# A nanobody interface with a putative restriction endonuclease domain

## The starting design and its binding site

The starting design was a nanobody (VHH) modelled against a putative restriction endonuclease domain-containing protein from Streptomycetaceae.

Target sequence: MSEEQDAGSAWDALEGVRIPRGYQVEITAGKIIMTPRTAEQPGVVRGAEQQVREQLAGHGTVLSGVVVDFASPQYGYAPDLALVAPGARRNARQRFEARDLEAVLEVVPRSRQDDDFVRKQRYLAASGIPLYVVVDPAAAVCTVHSHPLQGGTYREAERVPFGNDLFLPLPGRTLVLRTDDFPAGPPTPGAGPGAGRGIVDG

Starting nanobody: EVQLVESGGGVVQPGGSLRLSCAASGFTSDADVLAWYRQAAGIERELIASIRGDGSTSYVDSVKGRFTISRDNSENTMYLQMNSLRAEDTGLYYCARMSRLDTANLYWGQGTLVTVSS

Folding the sequences together gives this model.
Amino acid sequence: MSEEQDAGSAWDALEGVRIPRGYQVEITAGKIIMTPRTAEQPGVVRGAEQQVREQLAGHGTVLSGVVVDFASPQYGYAPDLALVAPGARRNARQRFEARDLEAVLEVVPRSRQDDDFVRKQRYLAASGIPLYVVVDPAAAVCTVHSHPLQGGTYREAERVPFGNDLFLPLPGRTLVLRTDDFPAGPPTPGAGPGAGRGIVDG
Amino acid sequence: EVQLVESGGGVVQPGGSLRLSCAASGFTSDADVLAWYRQAAGIERELIASIRGDGSTSYVDSVKGRFTISRDNSENTMYLQMNSLRAEDTGLYYCARMSRLDTANLYWGQGTLVTVSS
Repeated sequence: MSEEQDAGSAWDALEGVRIPRGYQVEITAGKIIMTPRTAEQPGVVRGAEQQVREQLAGHGTVLSGVVVDFASPQYGYAPDLALVAPGARRNARQRFEARDLEAVLEVVPRSRQDDDFVRKQRYLAASGIPLYVVVDPAAAVCTVHSHPLQGGTYREAERVPFGNDLFLPLPGRTLVLRTDDFPAGPPTPGAGPGAGRGIVDG
Repeated sequence: EVQLVESGGGVVQPGGSLRLSCAASGFTSDADVLAWYRQAAGIERELIASIRGDGSTSYVDSVKGRFTISRDNSENTMYLQMNSLRAEDTGLYYCARMSRLDTANLYWGQGTLVTVSS
């Protein structure tokens, strides 16, 4: 039994590999994907994390950039922010299992491909994680994906532009995050004319 | 248990006005945020207006200056006054009541349809 599935985690492939600071890491099908975080990511994550911790008041665990184990030994991901269900325990590797997460938040670069979203949605939804929040600083919008399906998709999506309250309905409670202070990125290159979002002249 | 019932949707010509109402059962609280969402066919539901317990409001750019959210706590009712309606305002409008308290749940209405067509 222990011969082929000895490790049981995609993160075992990273033994001896150093992750540069400022990168998001994903492991899929034997590949290590390293993506530079956007300039806006730390401000979004810090602001969201502070508000989540205040509202949870110790009833649950908040992870920031921490690796999580998935049921598939071929997939690994460290969400920008993850909310762990109350009462969940770390596994033998001292990590939380994806199935014990109640929400994942990710800050994406403007150039994010549809393939990247489809892949992450597949594993997050298949793990039964109730909420997958995608924060897009370039578009200045949050999208809340909910109602995970076994086929690896979320059935519902709700768009919340920055400056509006972001509602995260968790089992037994709802968190409300203010997004007024989320840093917005520059608009997508080649996008039509429009007022700069989150650009401050002083 | 909180129930939300939207009303006031209908068919209107461009440039027209409608007033949506959202009746809440159960309670009102200064800690609650009340909001309107809009969902057009084939698109994700989008928050368009909200009003906080302190009376402050927020609007997305596409409705700012045309829509006004308000609440009447004595009637447990929230309103959305929609003026200068455009074809792109067509959609299903939902009211939502969201609590800032640790133990409260998010509540949704069933939606009311607004169709703006000539």

All structures and effects on binding described here were computed, not measured. Residues are numbered sequentially along each chain, without an antibody numbering scheme.

The nanobody lay against strands and loops of the target, using its framework as well as its complementarity-determining regions (CDRs). Framework residues R45 and L47 formed backbone hydrogen bonds with the backbone of target R159, and R45 made salt bridges to target E156 and E158. Binder V33 and M98 rested against target F167, while binder L106 covered target P169 and hydrogen-bonded through its backbone to target T174. In CDR2, R52 paired with target D165 and D180.

Each variant carried a substitution in the nanobody and was compared with the reference, the best design up to that point.

## CDR2 beside target N164

Y59F was predicted to be neutral. The CDR2 tyrosine only grazed target N164, as did the phenylalanine, suggesting that the hydroxyl contributed little. The starting design remained the reference.

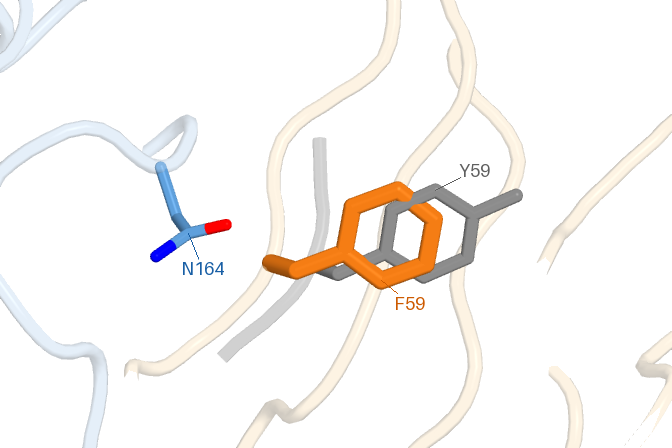
Y59F beside target N164, with the old side chain in gray, the new one in orange and the target in blue. The close-ups each come from a single predicted structure, whose polar contacts are dashed; the description keeps to bonds found in a majority of the models.

Y59A also ranked about level with the reference and was not retained. Removing the ring appeared to cost little, in keeping with its marginal contact with target N164, although the alanine variant could not be placed reliably.

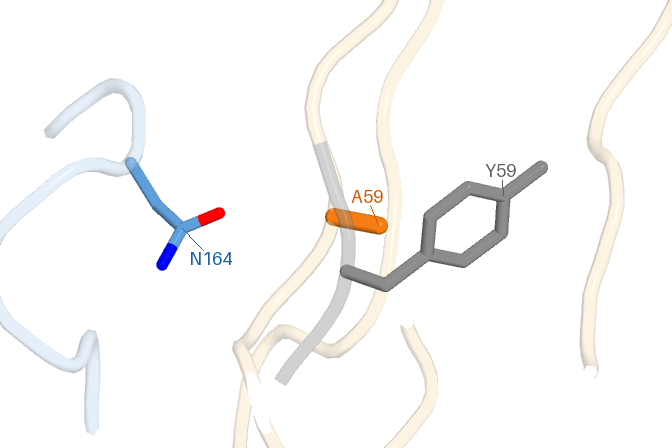
Y59A with target N164.

S50W was disfavored by the calculation. The serine, also in CDR2, lay just within reach of target N164, and the tryptophan variant had no well-defined binding geometry. A bulky indole may have been hard to accommodate so near the target surface.

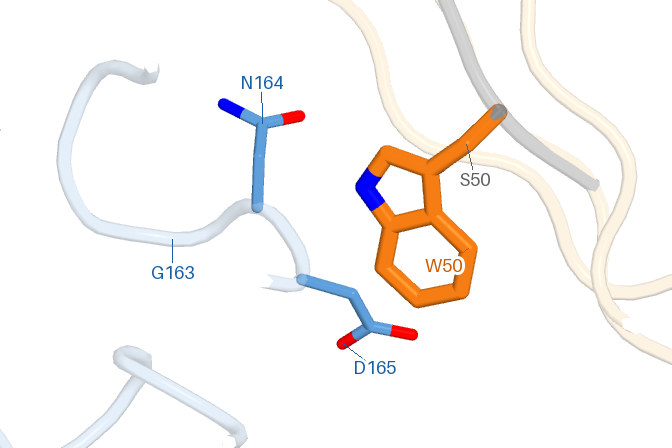
S50W superimposed on the reference pose, with target G163, N164 and D165.

## CDR3 beside target T174

S99Q ranked lower than the reference. This CDR3 serine made only glancing contact with target T174, and the position of the glutamine was uncertain, so the contacts offered no clear explanation.

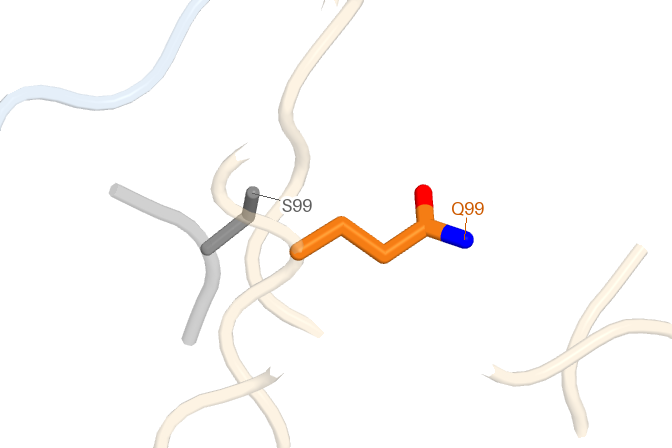
S99Q, with no target residue near enough to be drawn.

N105R was predicted to be deleterious in the starting design. The asparagine brushed target G172, R173 and T174, whereas the variant gave no dependable pose. Such light initial contacts did not account for the penalty.

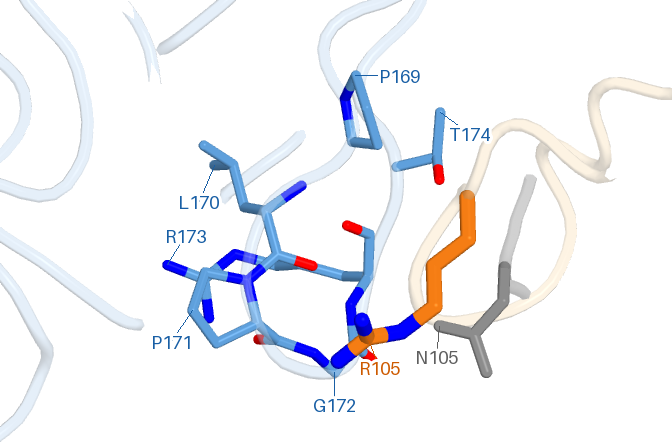
N105R superimposed on the reference pose, with target residues P169 to T174.

The calculation also disfavored S99R. Arginine replaced the serine at the fringe of target T174, and the arrangement of the complex was again unresolved. Together with S99Q, this suggested that long side chains suited this part of the loop poorly, whether charged or not.

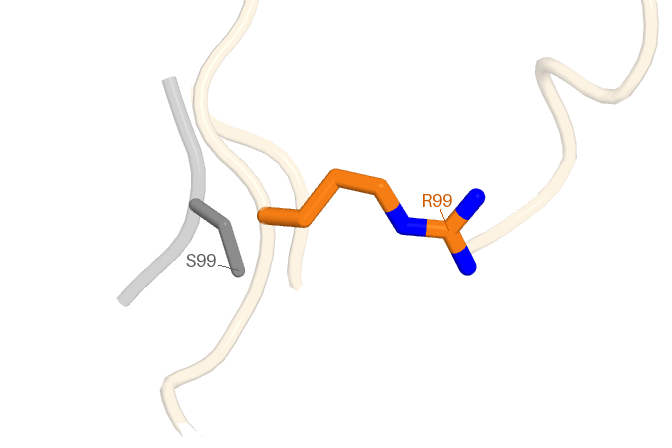
S99R superimposed on the reference pose, with no target residue within drawing range.

## The charged contact of CDR2 and the base of CDR1

R52E was predicted to be damaging. The arginine had formed salt bridges with target D165 and D180 while lying against the similarly charged target R178. The glutamate could not be located with confidence, but reversing the charge would be expected to turn attraction to the aspartates into repulsion.

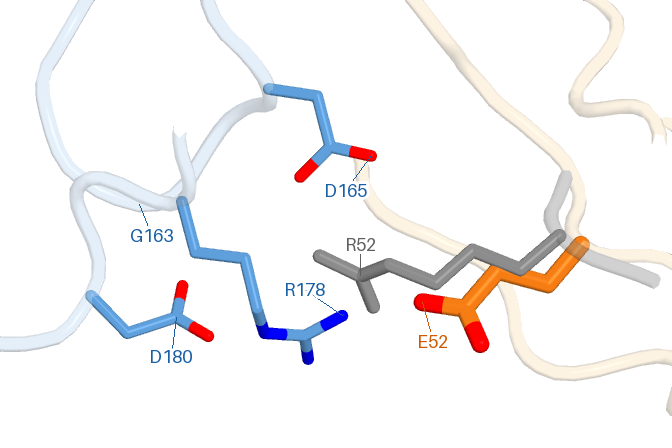
R52E superimposed on the reference pose, with target G163, D165, R178 and D180.

R52H likewise ranked lower, and its pose was uncertain. Histidine is shorter than arginine and mostly uncharged at neutral pH, so it probably could not maintain the salt bridges to target D165 and D180.

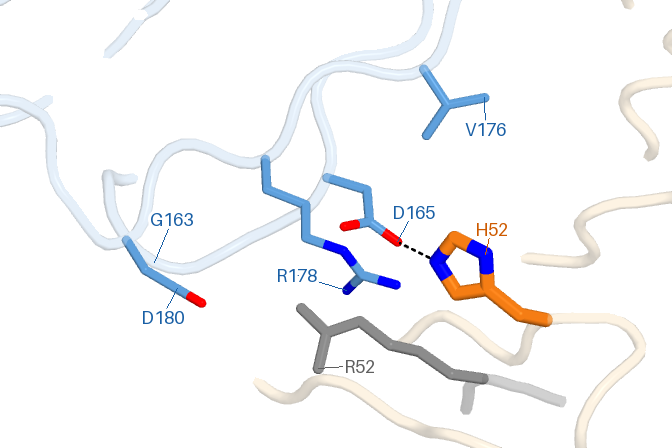
R52H with target G163, D165, V176, R178 and D180.

L34M was favored by the calculation and became the reference. Neither residue at this CDR1 position made a persistent contact with the target. Elsewhere, binder L47 gained packing against target V160, and binder R52 lost its packing against target R178. This position usually faces the nanobody core, so the benefit may have arisen indirectly through altered internal packing.

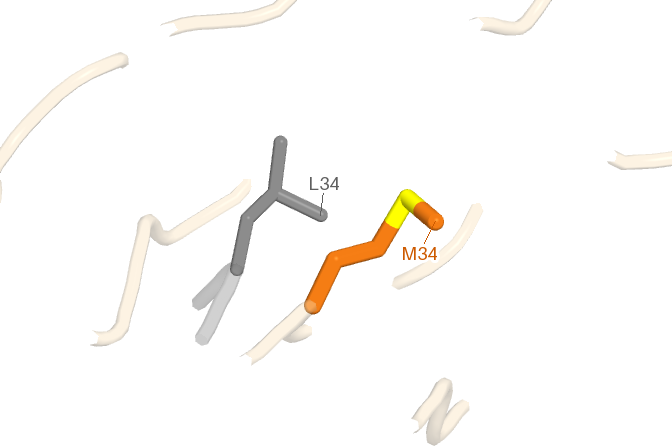
L34M, with no target residue close enough to be shown.

R52I, made in the L34M background, ranked far lower. In that reference, the arginine still formed a salt bridge with target D165; with isoleucine, no reliable complex emerged. Acidic, weakly basic and hydrophobic replacements had all been disfavored, pointing to a need for a long, positively charged side chain despite the nearby target R178.

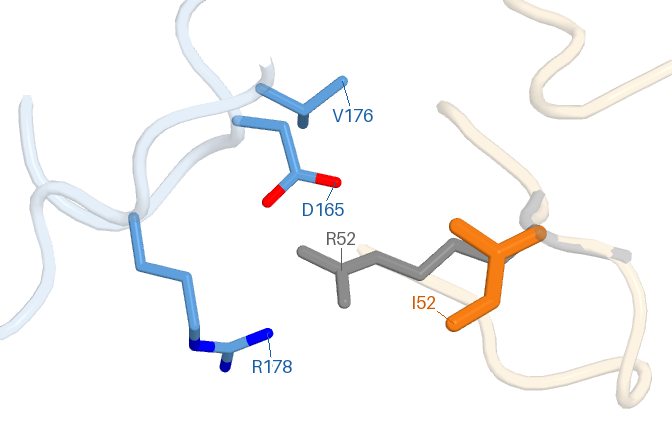
R52I superimposed on the reference pose, with target D165, V176 and R178.

## The CDR3 backbone along target G172 to T174

T103G was predicted to be beneficial and was carried forward with L34M. The threonine had only skimmed target G172, and the glycine made similarly light contact with target G172 and R173. However, the neighboring binder residue A104 gained a backbone-to-backbone hydrogen bond with target T174, while binder M98 lost its packing against target F167. Replacing a β-branched residue with flexible glycine may have let the loop settle along the target strand.

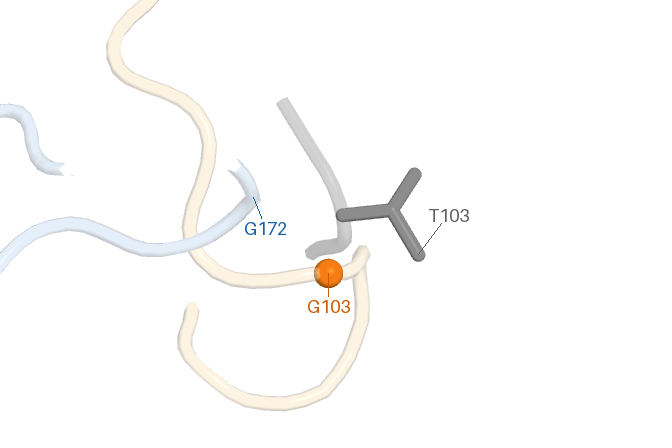
T103G near target G172, with the T103 binder superimposed on the pose of the G103 variant.

A104G was predicted to be strongly advantageous, making L34M+T103G+A104G the reference. The alanine had rested against target R173 and hydrogen-bonded through its backbone to target T174. Glycine gave up that packing but kept the hydrogen bonding, and binder L47 exchanged its contact with target V160 for one with F167. Removing the methyl group plausibly relieved crowding or backbone strain, allowing a better fit across the interface.

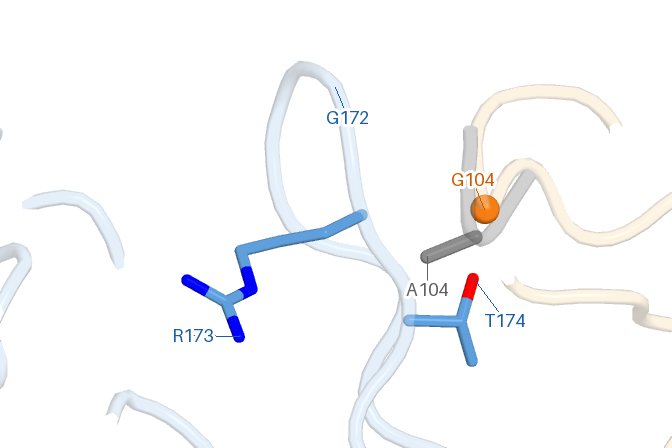
A104G with target G172, R173 and T174.

## The hydrophobic patch at target F167 and the adjoining strand

V33S ranked far below this reference. The CDR1 valine had packed against target F167 and V176, whereas serine reached only F167. Binder Y37 and L47 also lost their packing against F167, and binder S50 lost a hydrogen bond to target D165, although binder M98 gained contact with V176. A small polar residue seemed unable to replace valine on this hydrophobic patch.

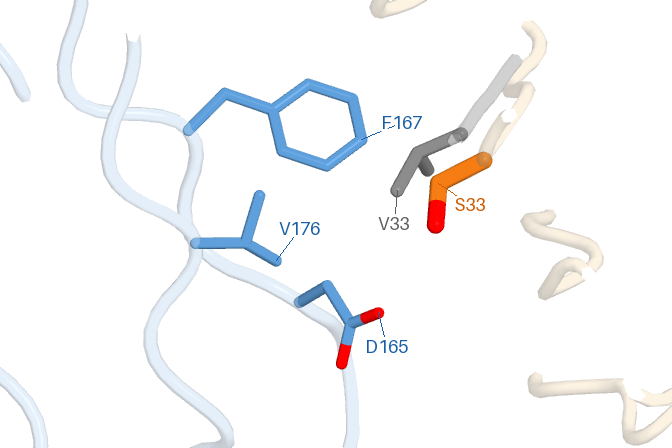
V33S with target D165, F167 and V176.

The calculation strongly disfavored G104S. Serine retained a hydrogen bond from its backbone to target T174 but lost the backbone-to-backbone bond that glycine had made, and binder L47 no longer packed against target F167. Since both alanine and serine ranked well below glycine, the position appeared to need either the absence of a side chain or glycine's conformational freedom.

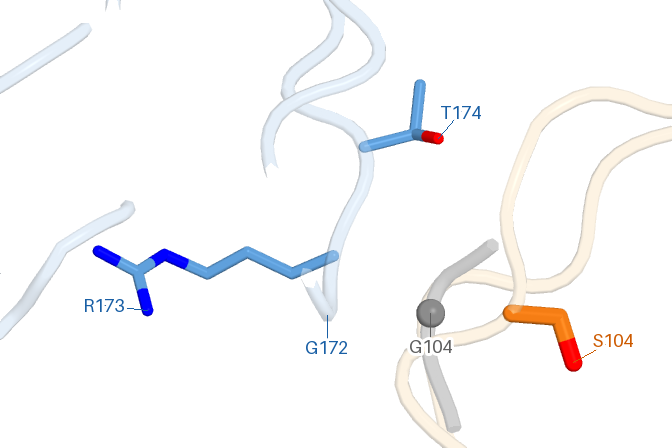
G104S with target G172, R173 and T174.

M98Y was predicted to be highly deleterious. The CDR3 methionine had lain against target T174, and tyrosine extended this contact to target F167 and V176. At the same time, binder V33 lost its packing against V176, and binder A35 and Y37 lost theirs against F167. The rigid ring probably gained its contacts by displacing neighbors that already fitted the patch.

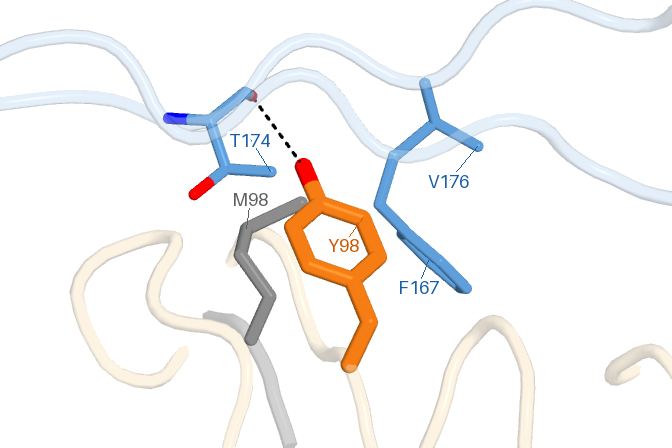
M98Y with target F167, T174 and V176.

N105R, now made in the L34M+T103G+A104G background, was predicted to be tolerated and left the reference unchanged. The asparagine lightly touched target G172, R173 and T174, and the arginine grazed only T174. Because the same substitution had been disfavored in the starting design, its effect appeared to depend on the surrounding sequence, though no single retained substitution could be credited with the difference.

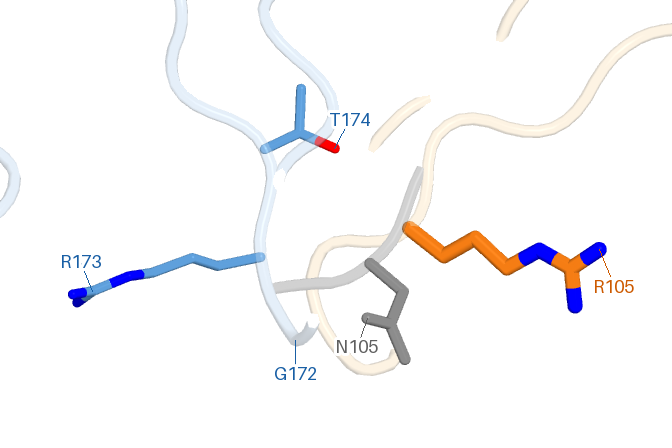
N105R with target G172, R173 and T174.

## The interface as a whole

The best design was L34M+T103G+A104G, which ranked far higher than the starting nanobody and had a confidently predicted interface.

Final nanobody: EVQLVESGGGVVQPGGSLRLSCAASGFTSDADVMAWYRQAAGIERELIASIRGDGSTSYVDSVKGRFTISRDNSENTMYLQMNSLRAEDTGLYYCARMSRLDGGNLYWGQGTLVTVSS

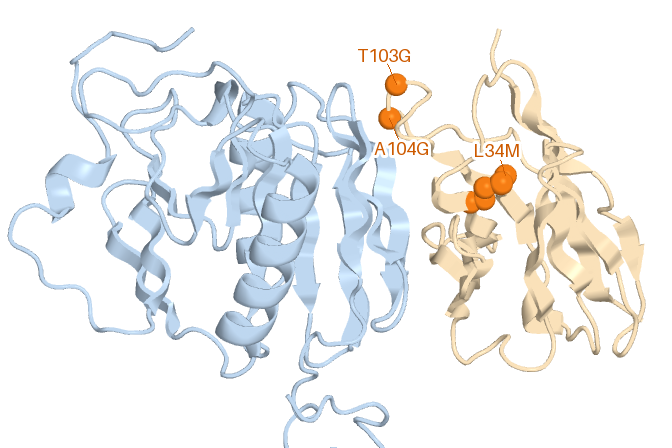
The final complex, with the target in pale blue, the nanobody in pale orange and side chains that differ from the start as orange spheres.

The predictions favored a binder that covered the hydrophobic patch around target F167 and hydrogen-bonded to the backbone at target R159 and T174. Binder V33, A35, Y37, L47 and L106 surrounded F167, with nonpolar valine preferred to serine at position 33 and flexible methionine preferred to tyrosine at nearby position 98. Framework residues E44 to L47 lay along the target R159 strand, where binder R45 paired with target E156 and E158, although these positions were not varied.

Elsewhere in the binder, the calculation favored arginine at 52, facing target D165, methionine over leucine at 34, and glycine at 103 and especially 104, where the CDR3 backbone met target T174. Position 59 tolerated both replacements tried, while tolerance of arginine at 105 depended on the background. The predictions argued against replacing R52, placing large residues at 50 or 99, or adding even a small side chain at 104.